# A minibinder against Sphingobacterium mycocerosic acid synthase

The target, mycocerosic acid synthase from Sphingobacterium, possibly a single domain: MKAIVYHEFGSLSSGEYKEQSGPEIKSGTLKIKVAYAGIIPFDIKVLDKTIPMPHLKFPFIPGAEFSGEVLEVAEDLKGWKRGDVVCGNPKKYGGAFAEEFVVKADEVCKVPKGMAMSLAAACPVSALAAWHGLFDAGKLEANQKVLIVGASGNVGSFAVQFAKQKKAEVYAVGSSRYEFNVLDLGADHYLDYKADDYLKGLPAFDLVLDMVGGKAQDQLIPLLKKGGRIVSLVQEPNEDLVKEYQVQAHLLNSGPNPKELEKILDQVTKGMIKVKGVEEYPLQDAVQAFAAMSDKDKNSKCLLKN

The starting binder, 72 residues long: MTKEEERVEQFKKFKRRQLKQYAEEKGLEFDDDDDDDDEDYEELYEAMMDDEEFPYQPLYAAADAIFDGDDF

This is the structural model for those sequences.
């Protein structure tokens, strides 16, 4: 089967579109005909060796998220059949940038009837992080106030919409460049972090969702109600401040979650959640797609299509 | 330090926190010194990354936030 194959990391252009042995089904797994694979920042940074991942084995096929059709079902599985349309972001990194992929059945969900497989492939990584951070770790409920720091990014854009769908009051923090976009997604208030005193005069929050970290994170903890929660995707909250302000703190720790993903896809299908514009590249053009992902001004989700 | 170098350092710190959490959950000893040298943690990190129960999702989400977010 055709795949994007790396024999070394350091240059995006060293990827080869070539024939590989098809992956073999094993206990608890599904063999997938991949329709779309999402490209995420992690893919790019691993492949260009910006972040070290020395334990990935060569030859390596990248890719963390996908949508596709079930080709084969392991004998020990029930409730699955050939032709089922699925998507997910399996725990183990790699393998999705190919025509065929083998995944654990408990790490994928069925795509809602009538949903485009391109939209399904655009969601798993970023939307699950937002959903898990807000609802599993953050315990966000209706009529609560949430501060979303880093709201213009991929995770943040889903988080703003999910929080608004939950009927929370949403305060978003980002640069003025993206203010219109984030307000259009439903944020009730927008704060430009470059403005002097941008945190002054804010209400007490039930939840802070932090995608930024750094020293700025410490300034967020005093903004919480006693008993409120801070959930960070990037940095463990300062333990001394957590104790001083009597708040709950979480560094986001998650994996694939088919039930949460199914709920997210249902909301997208119903038009309640907007997904970034999708830009599709044939699998054979993966290196071109990776170059396009590196453009800071690009405001679309890139997918590889079979 | 460039913006890219700052983002790389932020991601390295995140990886170290994930390693600490992994060690605690598995009952492994982890000497959390303040040295920023990732090479001192490579063997334990390698064990974490080879663990079939380890969810790559936190690394995906952190990279998404760090490298595709605003320039704070």
């Amino acid at each position: 089967m055709k795949a994007i194959v790396y024999h070394e990391f350091g240059s995006l252009s060293s990827g080869e579109y070539k024939e590989q042995s098809g992956p073999e089904i094993k206990s608890g797994t599904l063999k997938i005909k991949v329709a779309y694979a999402g490209i995420i920042p992690f893919d790019i940074k691993v492949l260009d060796k910006t972040i070290p991942m020395p334990h990935l084995k060569f030859p390596f096929i990248p890719g963390a998220e996908f949508s596709g059709e079930v080709l084969e079902v392991a004998e020990d599985l029930k409730g699955w059949k050939r032709g089922d349309v699925v998507c997910g972001n399996p725990k183990k990194y790699g393998g999705a940038f190919a025509e065929e992929f083998v995944v654990k059945a408990d790490e994928v969900c069925k795509v809602p009837k009538g949903m485009a497989m391109s939209l399904a492939a655009a969601c798993p990584v970023s939307a699950l992080a937002a959903w898990h951070g807000l609802f599993d770790a953050g315990k966000l409920e209706a009529n609560q106030k949430v501060l979303i720091v880093g709201a213009s990014g991929n995770v943040g854009s889903f988080a703003v919409q999910f929080a608004k769908q939950k009927k929370a009051e949403v305060y978003a923090v980002g640069s003025s460049r993206y203010e219109f976009n984030v307000l259009d997604l439903g944020a009730d208030h927008y704060l430009d972090y470059k403005a002097d005193d941008y945190l002054k005069g804010l209400p007490a929050f039930d939840l802070v969702l932090d995608m930024v970290g750094g020293k700025a994170q410490d300034q967020l903890i005093p903004l919480l109600k006693k008993g409120g929660r801070i959930v960070s995707l990037v940095q463990e909250p300062n333990e001394d401040l957590v104790k001083e302000y009597q708040v709950q703190a979480h560094l986001l720790n998650s994996g694939p979650n088919p039930k949460e993903l199914e709920k997210i896809l249902d909301q997208v299908t119903k038009g309640m959640i907007k997904v970034k514009g999708v830009e599709e590249y044939p699998l054979q053009d993966a290196v071109q797609a990776f170059a396009a992902m590196s453009d800071k001004d690009k405001n679309s989700k890139c997918l590889l299509k079979n | 330090m460039t913006k890219e170098e700052e983002r790389v350092e932020q991601f390295k710190k995140f990886k170290r926190r994930q390693l600490k959490q992994y060690a605690e959950e598995k009952g492994l000893e982890f000497d959390d010194d303040d040295d920023d040298d990732d090479e001192d943690y490579e063997e334990l990190y390698e064990a974490m990354m080879d663990d079939e129960e380890f969810p790559y999702q936190p690394l995906y989400a952190a990279a998404d936030a760090i490298f595709d977010g605003d320039d704070f």

The site combines nonpolar target patches around Phe42, Val212 and Val234 with polar residues such as Lys91, Ser126 and Asn154. The binder meets it with three helices, a connecting loop and a C-terminal tail. All structures and outcomes here are computed, and none rests on measurement. Each variant mutates the incumbent, the best binder so far, and is compared with it.

## Helix 1 and the tail

If p.Phe14Glu is made, binding is likely to be far poorer. The original helix 1 ring rests against the target's Leu233, Val234 and Leu251, whereas the variant has no reliably modelled pose. A carboxylate probably pays heavily to shed water against these hydrocarbon side chains.

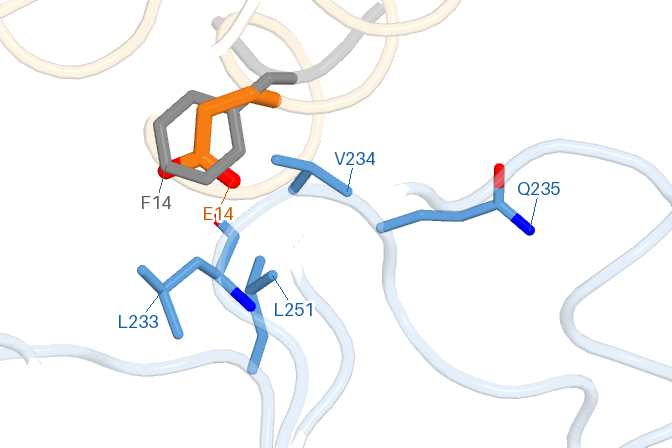
p.Phe14Glu overlaid on the earlier pose near target Leu233, Val234 and Leu251, with the old side chain gray, the new orange and target residues blue. Only one of the repeated predictions is pictured each time, with dashes for its possible hydrogen bonds; some don't hold up in repeat predictions, and the text doesn't count them.

Adding p.Gln10Asn and p.Phe72Met should make binding weaker. In helix 1, binder Gln10 hydrogen-bonds to the target's Val212 backbone, but the shorter asparagine only grazes Val234 and Gln235. At the tail's tip, Phe72 nestles among target Val149, Val173, Tyr193 and Val212; methionine retains only Val212. The binder also shifts, and either mutation could be responsible.

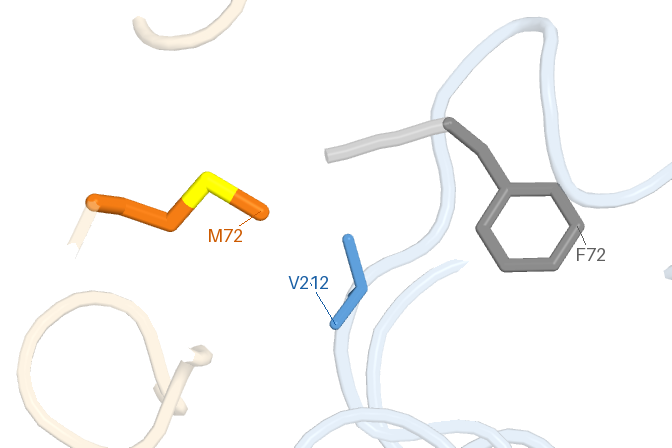
p.Phe72Met beside target Val212, with the old binder overlaid on the new pose.

With p.Asp68Glu in the tail, the binder is predicted to bind less readily. Glutamate keeps the hydrogen bond to target Asn154 and adds packing against it and Pro41. Elsewhere, binder Gln57 loses its bond to target Asn89, and binder Glu46 leaves target His55. The longer side chain may disturb the seating, though the local contacts do not explain the decline.

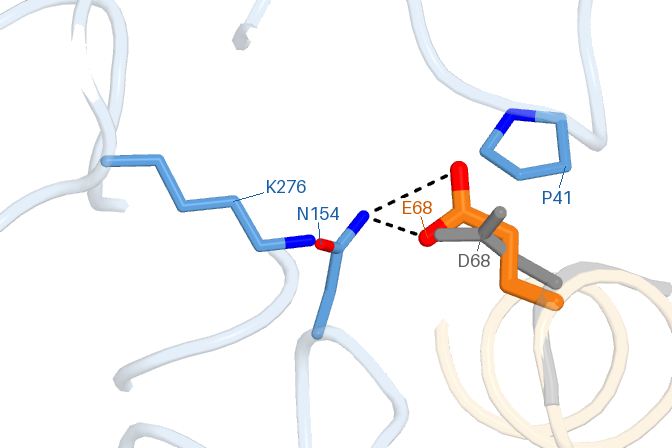
p.Asp68Glu with target Pro41, Asn154 and Lys276.

## Helix 3 and the flanking helices

Of the incumbent and the p.Asp64Tyr variant, the better predicted binder is the incumbent, by far. In helix 3, aspartate hydrogen-bonds to target Ser126 and Asn154 and lies against Val155. With tyrosine, no dependable pose emerges. Losing those bonds may matter in this background, but the cause is unresolved.

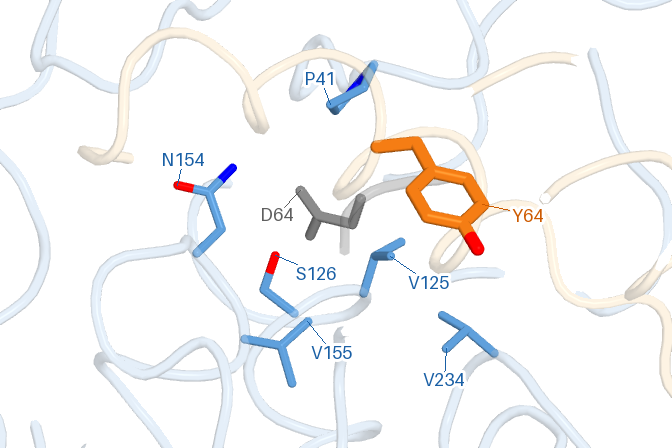
p.Asp64Tyr overlaid on the earlier pose near target Ser126, Asn154 and Val155.

Next comes p.Glu46Lys with p.Ala61Ser, and the result is expected to be a far looser binder. Binder Glu46 in helix 2 contacts target His55, while Ala61 in helix 3 just brushes target Ala129 and Leu233. The variant cannot be placed with confidence. Either the charge reversal or a hydroxyl in nonpolar surroundings could be costly.

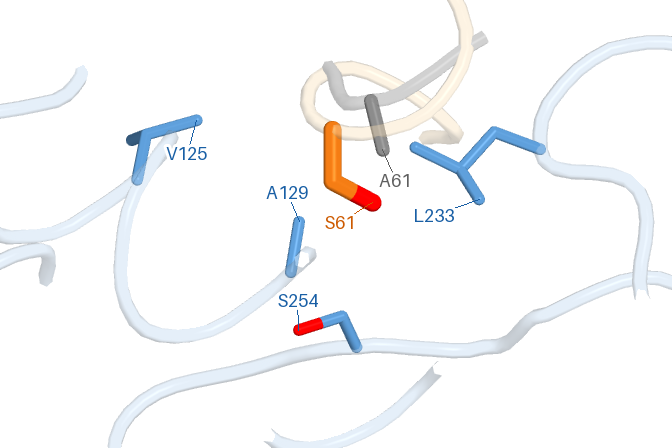
p.Ala61Ser near target Val125, Ala129 and Leu233.

If p.Val8Leu and p.Asp64Leu are made, binding is likely to be much poorer. Binder Val8 in helix 1 scarcely reaches target Thr50, and leucine at 64 cannot reproduce aspartate's hydrogen bonds. The pose becomes uncertain, and the two effects cannot be separated.

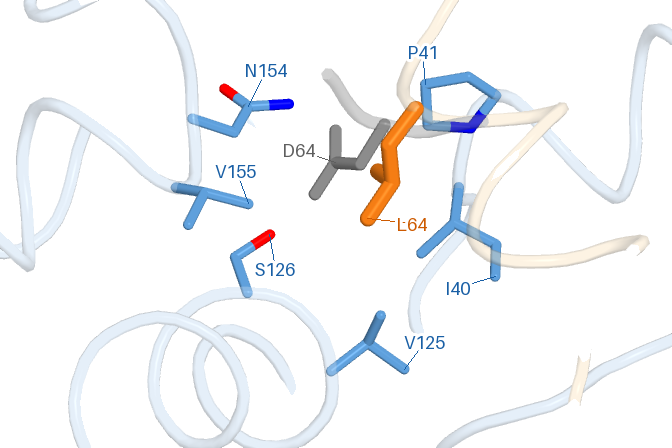
p.Asp64Leu overlaid on the earlier pose near target Ser126, Asn154 and Val155.

Adding p.Gln18Glu and p.Asp64Asn should weaken binding. Binder position 18, in helix 1, gives up a faint touch on target Leu251 and Asn253. Asn64 settles against target Ile40 and forms neither of aspartate's hydrogen bonds. Similar size evidently does not guarantee the same interactions, although the new charge at 18 may also contribute.

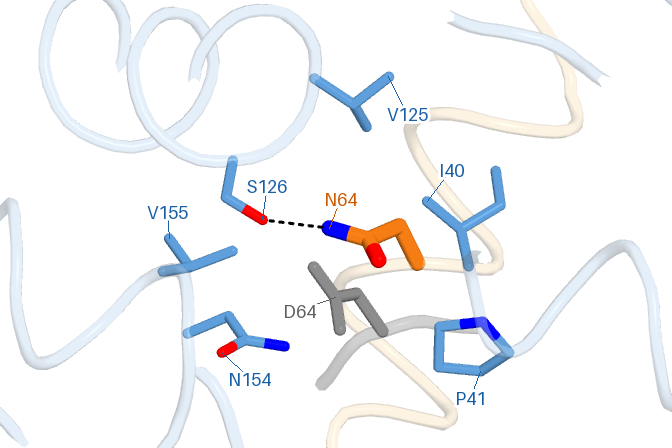
p.Asp64Asn among target Ile40, Ser126 and Asn154.

## The tail pocket and the loop before helix 3

Carrying p.Phe72Tyr, the binder is predicted to engage the target less readily. Tyrosine keeps target Tyr193 but loses Val149, Val173 and Val212, while binder Gln10 and Lys15 lose their hydrogen bonds to the target backbone. The added hydroxyl probably suits this valine-lined pocket poorly.

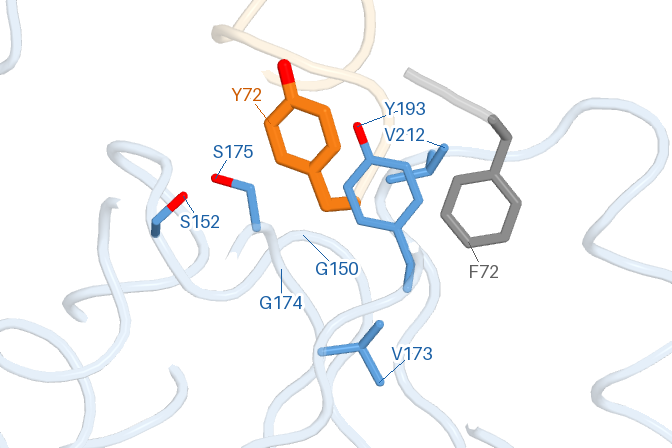
p.Phe72Tyr near target Val173, Tyr193 and Val212, with the old binder overlaid on the new pose.

Between the incumbent and the p.Pro55Asp variant, the predictions favor the variant by a wide margin. Proline, in the loop before helix 3, lies against target Ser254; aspartate instead contacts Lys91. A negative charge beside that lysine plausibly helps, as may a freer backbone, though no salt bridge is modelled. Binder Lys12, Lys15 and Tyr45 gain contacts with target Ile51, Met53 and Pro54, respectively, while binder Asp64 loses its bond to target Asn154. This variant becomes the incumbent.

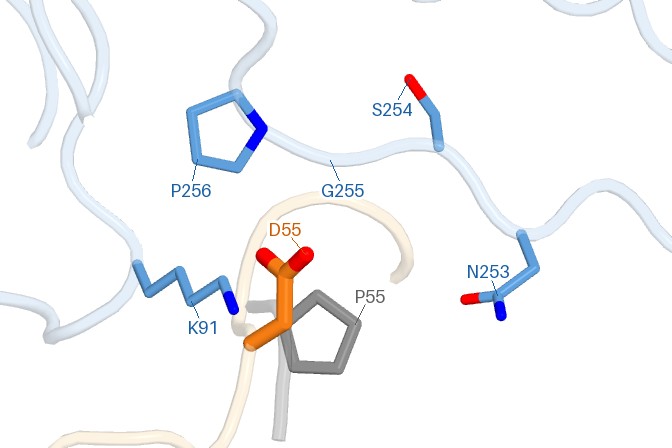
p.Pro55Asp with target Lys91, Ser254 and Gly255.

## Around target residues 40 to 55

The pairing of p.Ala63Leu and p.Asp68Asn is expected to give a looser binder. In helix 3, alanine fits against target Pro41 and Phe42; leucine reaches Phe42 and Ile51. Binder Phe11 loses target Phe42 and binder Lys12 loses target Ile51, possibly through crowding. Asn68 touches target Pro41 but gives up aspartate's hydrogen bonds to Asn154. Neither mutation is isolated.

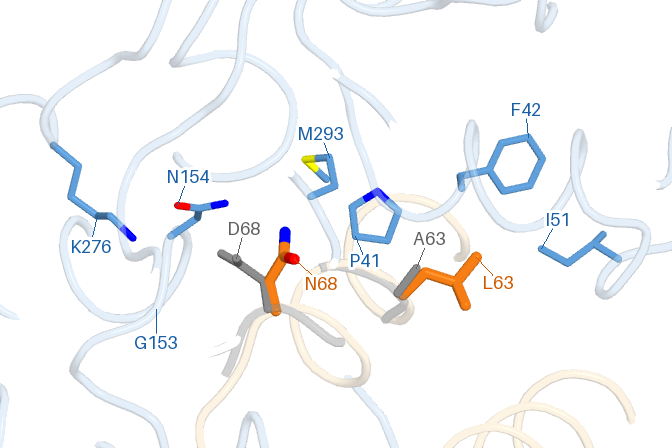
p.Asp68Asn and p.Ala63Leu with target Pro41, Phe42, Ile51 and Asn154.

If p.Lys15Leu and p.Asp38Arg are made, binding is likely to be better. Binder Lys15 in helix 1 bonds to the target's Pro52 backbone and touches Met53, while Asp38 in helix 2 skims Pro52. Neither replacement holds a lasting target contact. Instead, binder Tyr45 takes up the Pro52 backbone bond, and binder Glu46 meets target Pro54. The benefit may be indirect, but similar contacts appear in the preceding, weaker variant, so they cannot fully explain it. Both mutations join p.Pro55Asp in the incumbent.

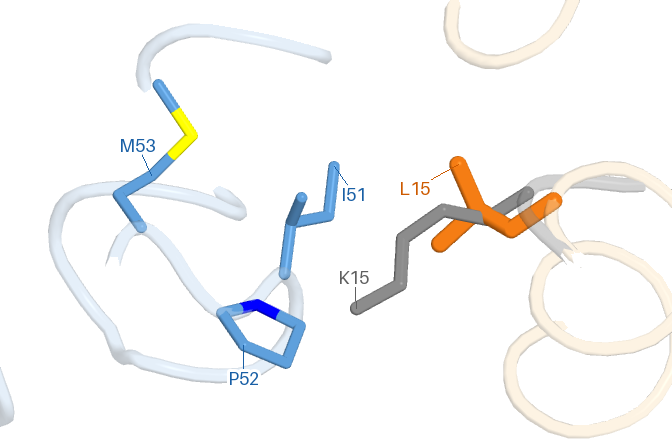
p.Lys15Leu beside target Ile51, Pro52 and Met53.

## Helix 3 and its neighbors

Adding p.Asp64Tyr and p.Phe72Glu should leave binding about the same, so the incumbent stays. Binder Asp64 contacts target Pro41 and bonds to Ser126; tyrosine spreads across Ile40, Pro41, Val125, Asn154 and Val155 and hydrogen-bonds to Lys301. Glu72 abandons the valine pocket for a salt bridge with target Lys194. Gains and losses may cancel. Tyrosine can therefore fit at 64, and its earlier outcome seems to depend on the surrounding sequence.

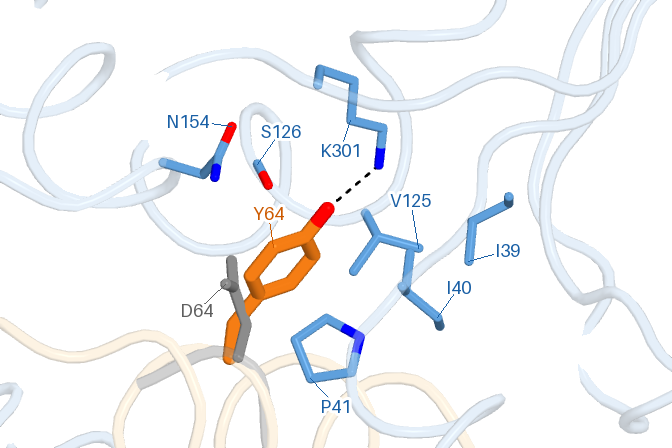
p.Asp64Tyr among target Ile40, Pro41, Val125, Asn154 and Lys301.

With p.Tyr60Arg and p.Phe67Lys, the binder is predicted to bind far less readily. In helix 3, Tyr60 sits among target Ile40, Phe42, Ala64, Tyr93 and Val125, and Phe67 leans on target Lys45. The variant has no trustworthy pose. Arginine would bring charge into a largely nonpolar pocket, and lysine would face a like charge; either could be the problem.

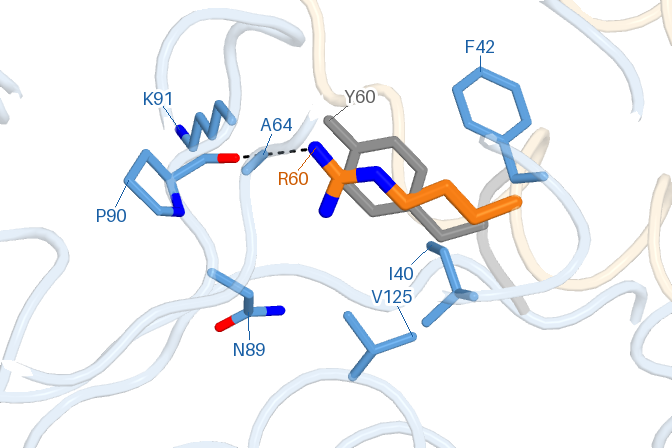
p.Tyr60Arg near target Ile40, Phe42, Ala64 and Val125.

Of the incumbent and a variant with p.Phe11Ile and p.Leu59Lys, the incumbent is the far better predicted binder. Phe11 in helix 1 covers target Ile51, and Leu59 in helix 3 covers target Phe42. No convincing pose survives the changes. Shortened reach at 11, charge at 59, or both probably disrupt this hydrophobic patch.

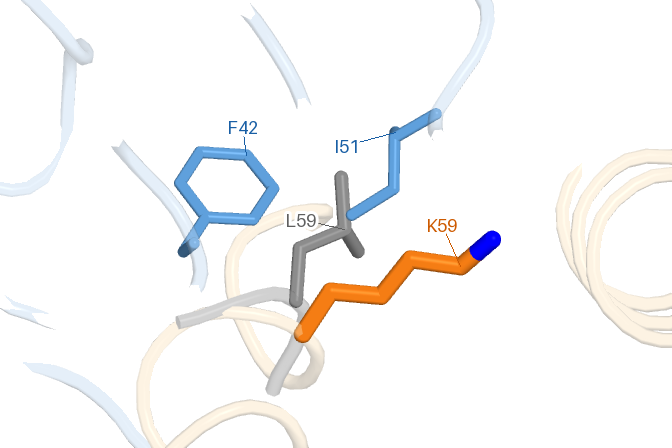
p.Leu59Lys beside target Phe42 and Ile51.

## What the target favors

The best design combines p.Lys15Leu, p.Asp38Arg and p.Pro55Asp, has a confidently modelled interface, and is predicted to bind far better than the start.

Its sequence: MTKEEERVEQFKKFLRRQLKQYAEEKGLEFDDDDDDDREDYEELYEAMMDDEEFDYQPLYAAADAIFDGDDF

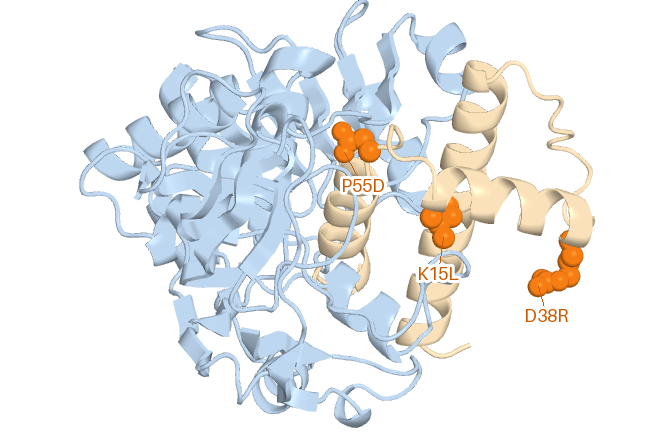
The final complex, with the target pale blue, the binder pale orange and side chains that differ from the start as orange spheres.

The predictions favor aspartate at binder position 55, beside target Lys91, and phenylalanine at 14, against target Val234 and Leu251. At binder position 72, phenylalanine suits the valine pocket better than tyrosine. Paired mutations suggest, less directly, keeping binder Phe11, Leu59, Tyr60 and Phe67 over the target surface around Phe42, Lys45 and Ile51, with small alanines at 61 and 63. Binder Leu15 and Arg38 are favored as a pair.

Among the binder's polar positions, the models support retaining Gln10 and Gln57 for their hydrogen bonds, and Asp68 over glutamate. Aspartate at 64, bonded to target Ser126, is the safer choice, with tyrosine tolerated in only one context. Above all, the predictions argue against putting charge onto the nonpolar patches, or assuming that a chemically similar side chain will preserve the fit.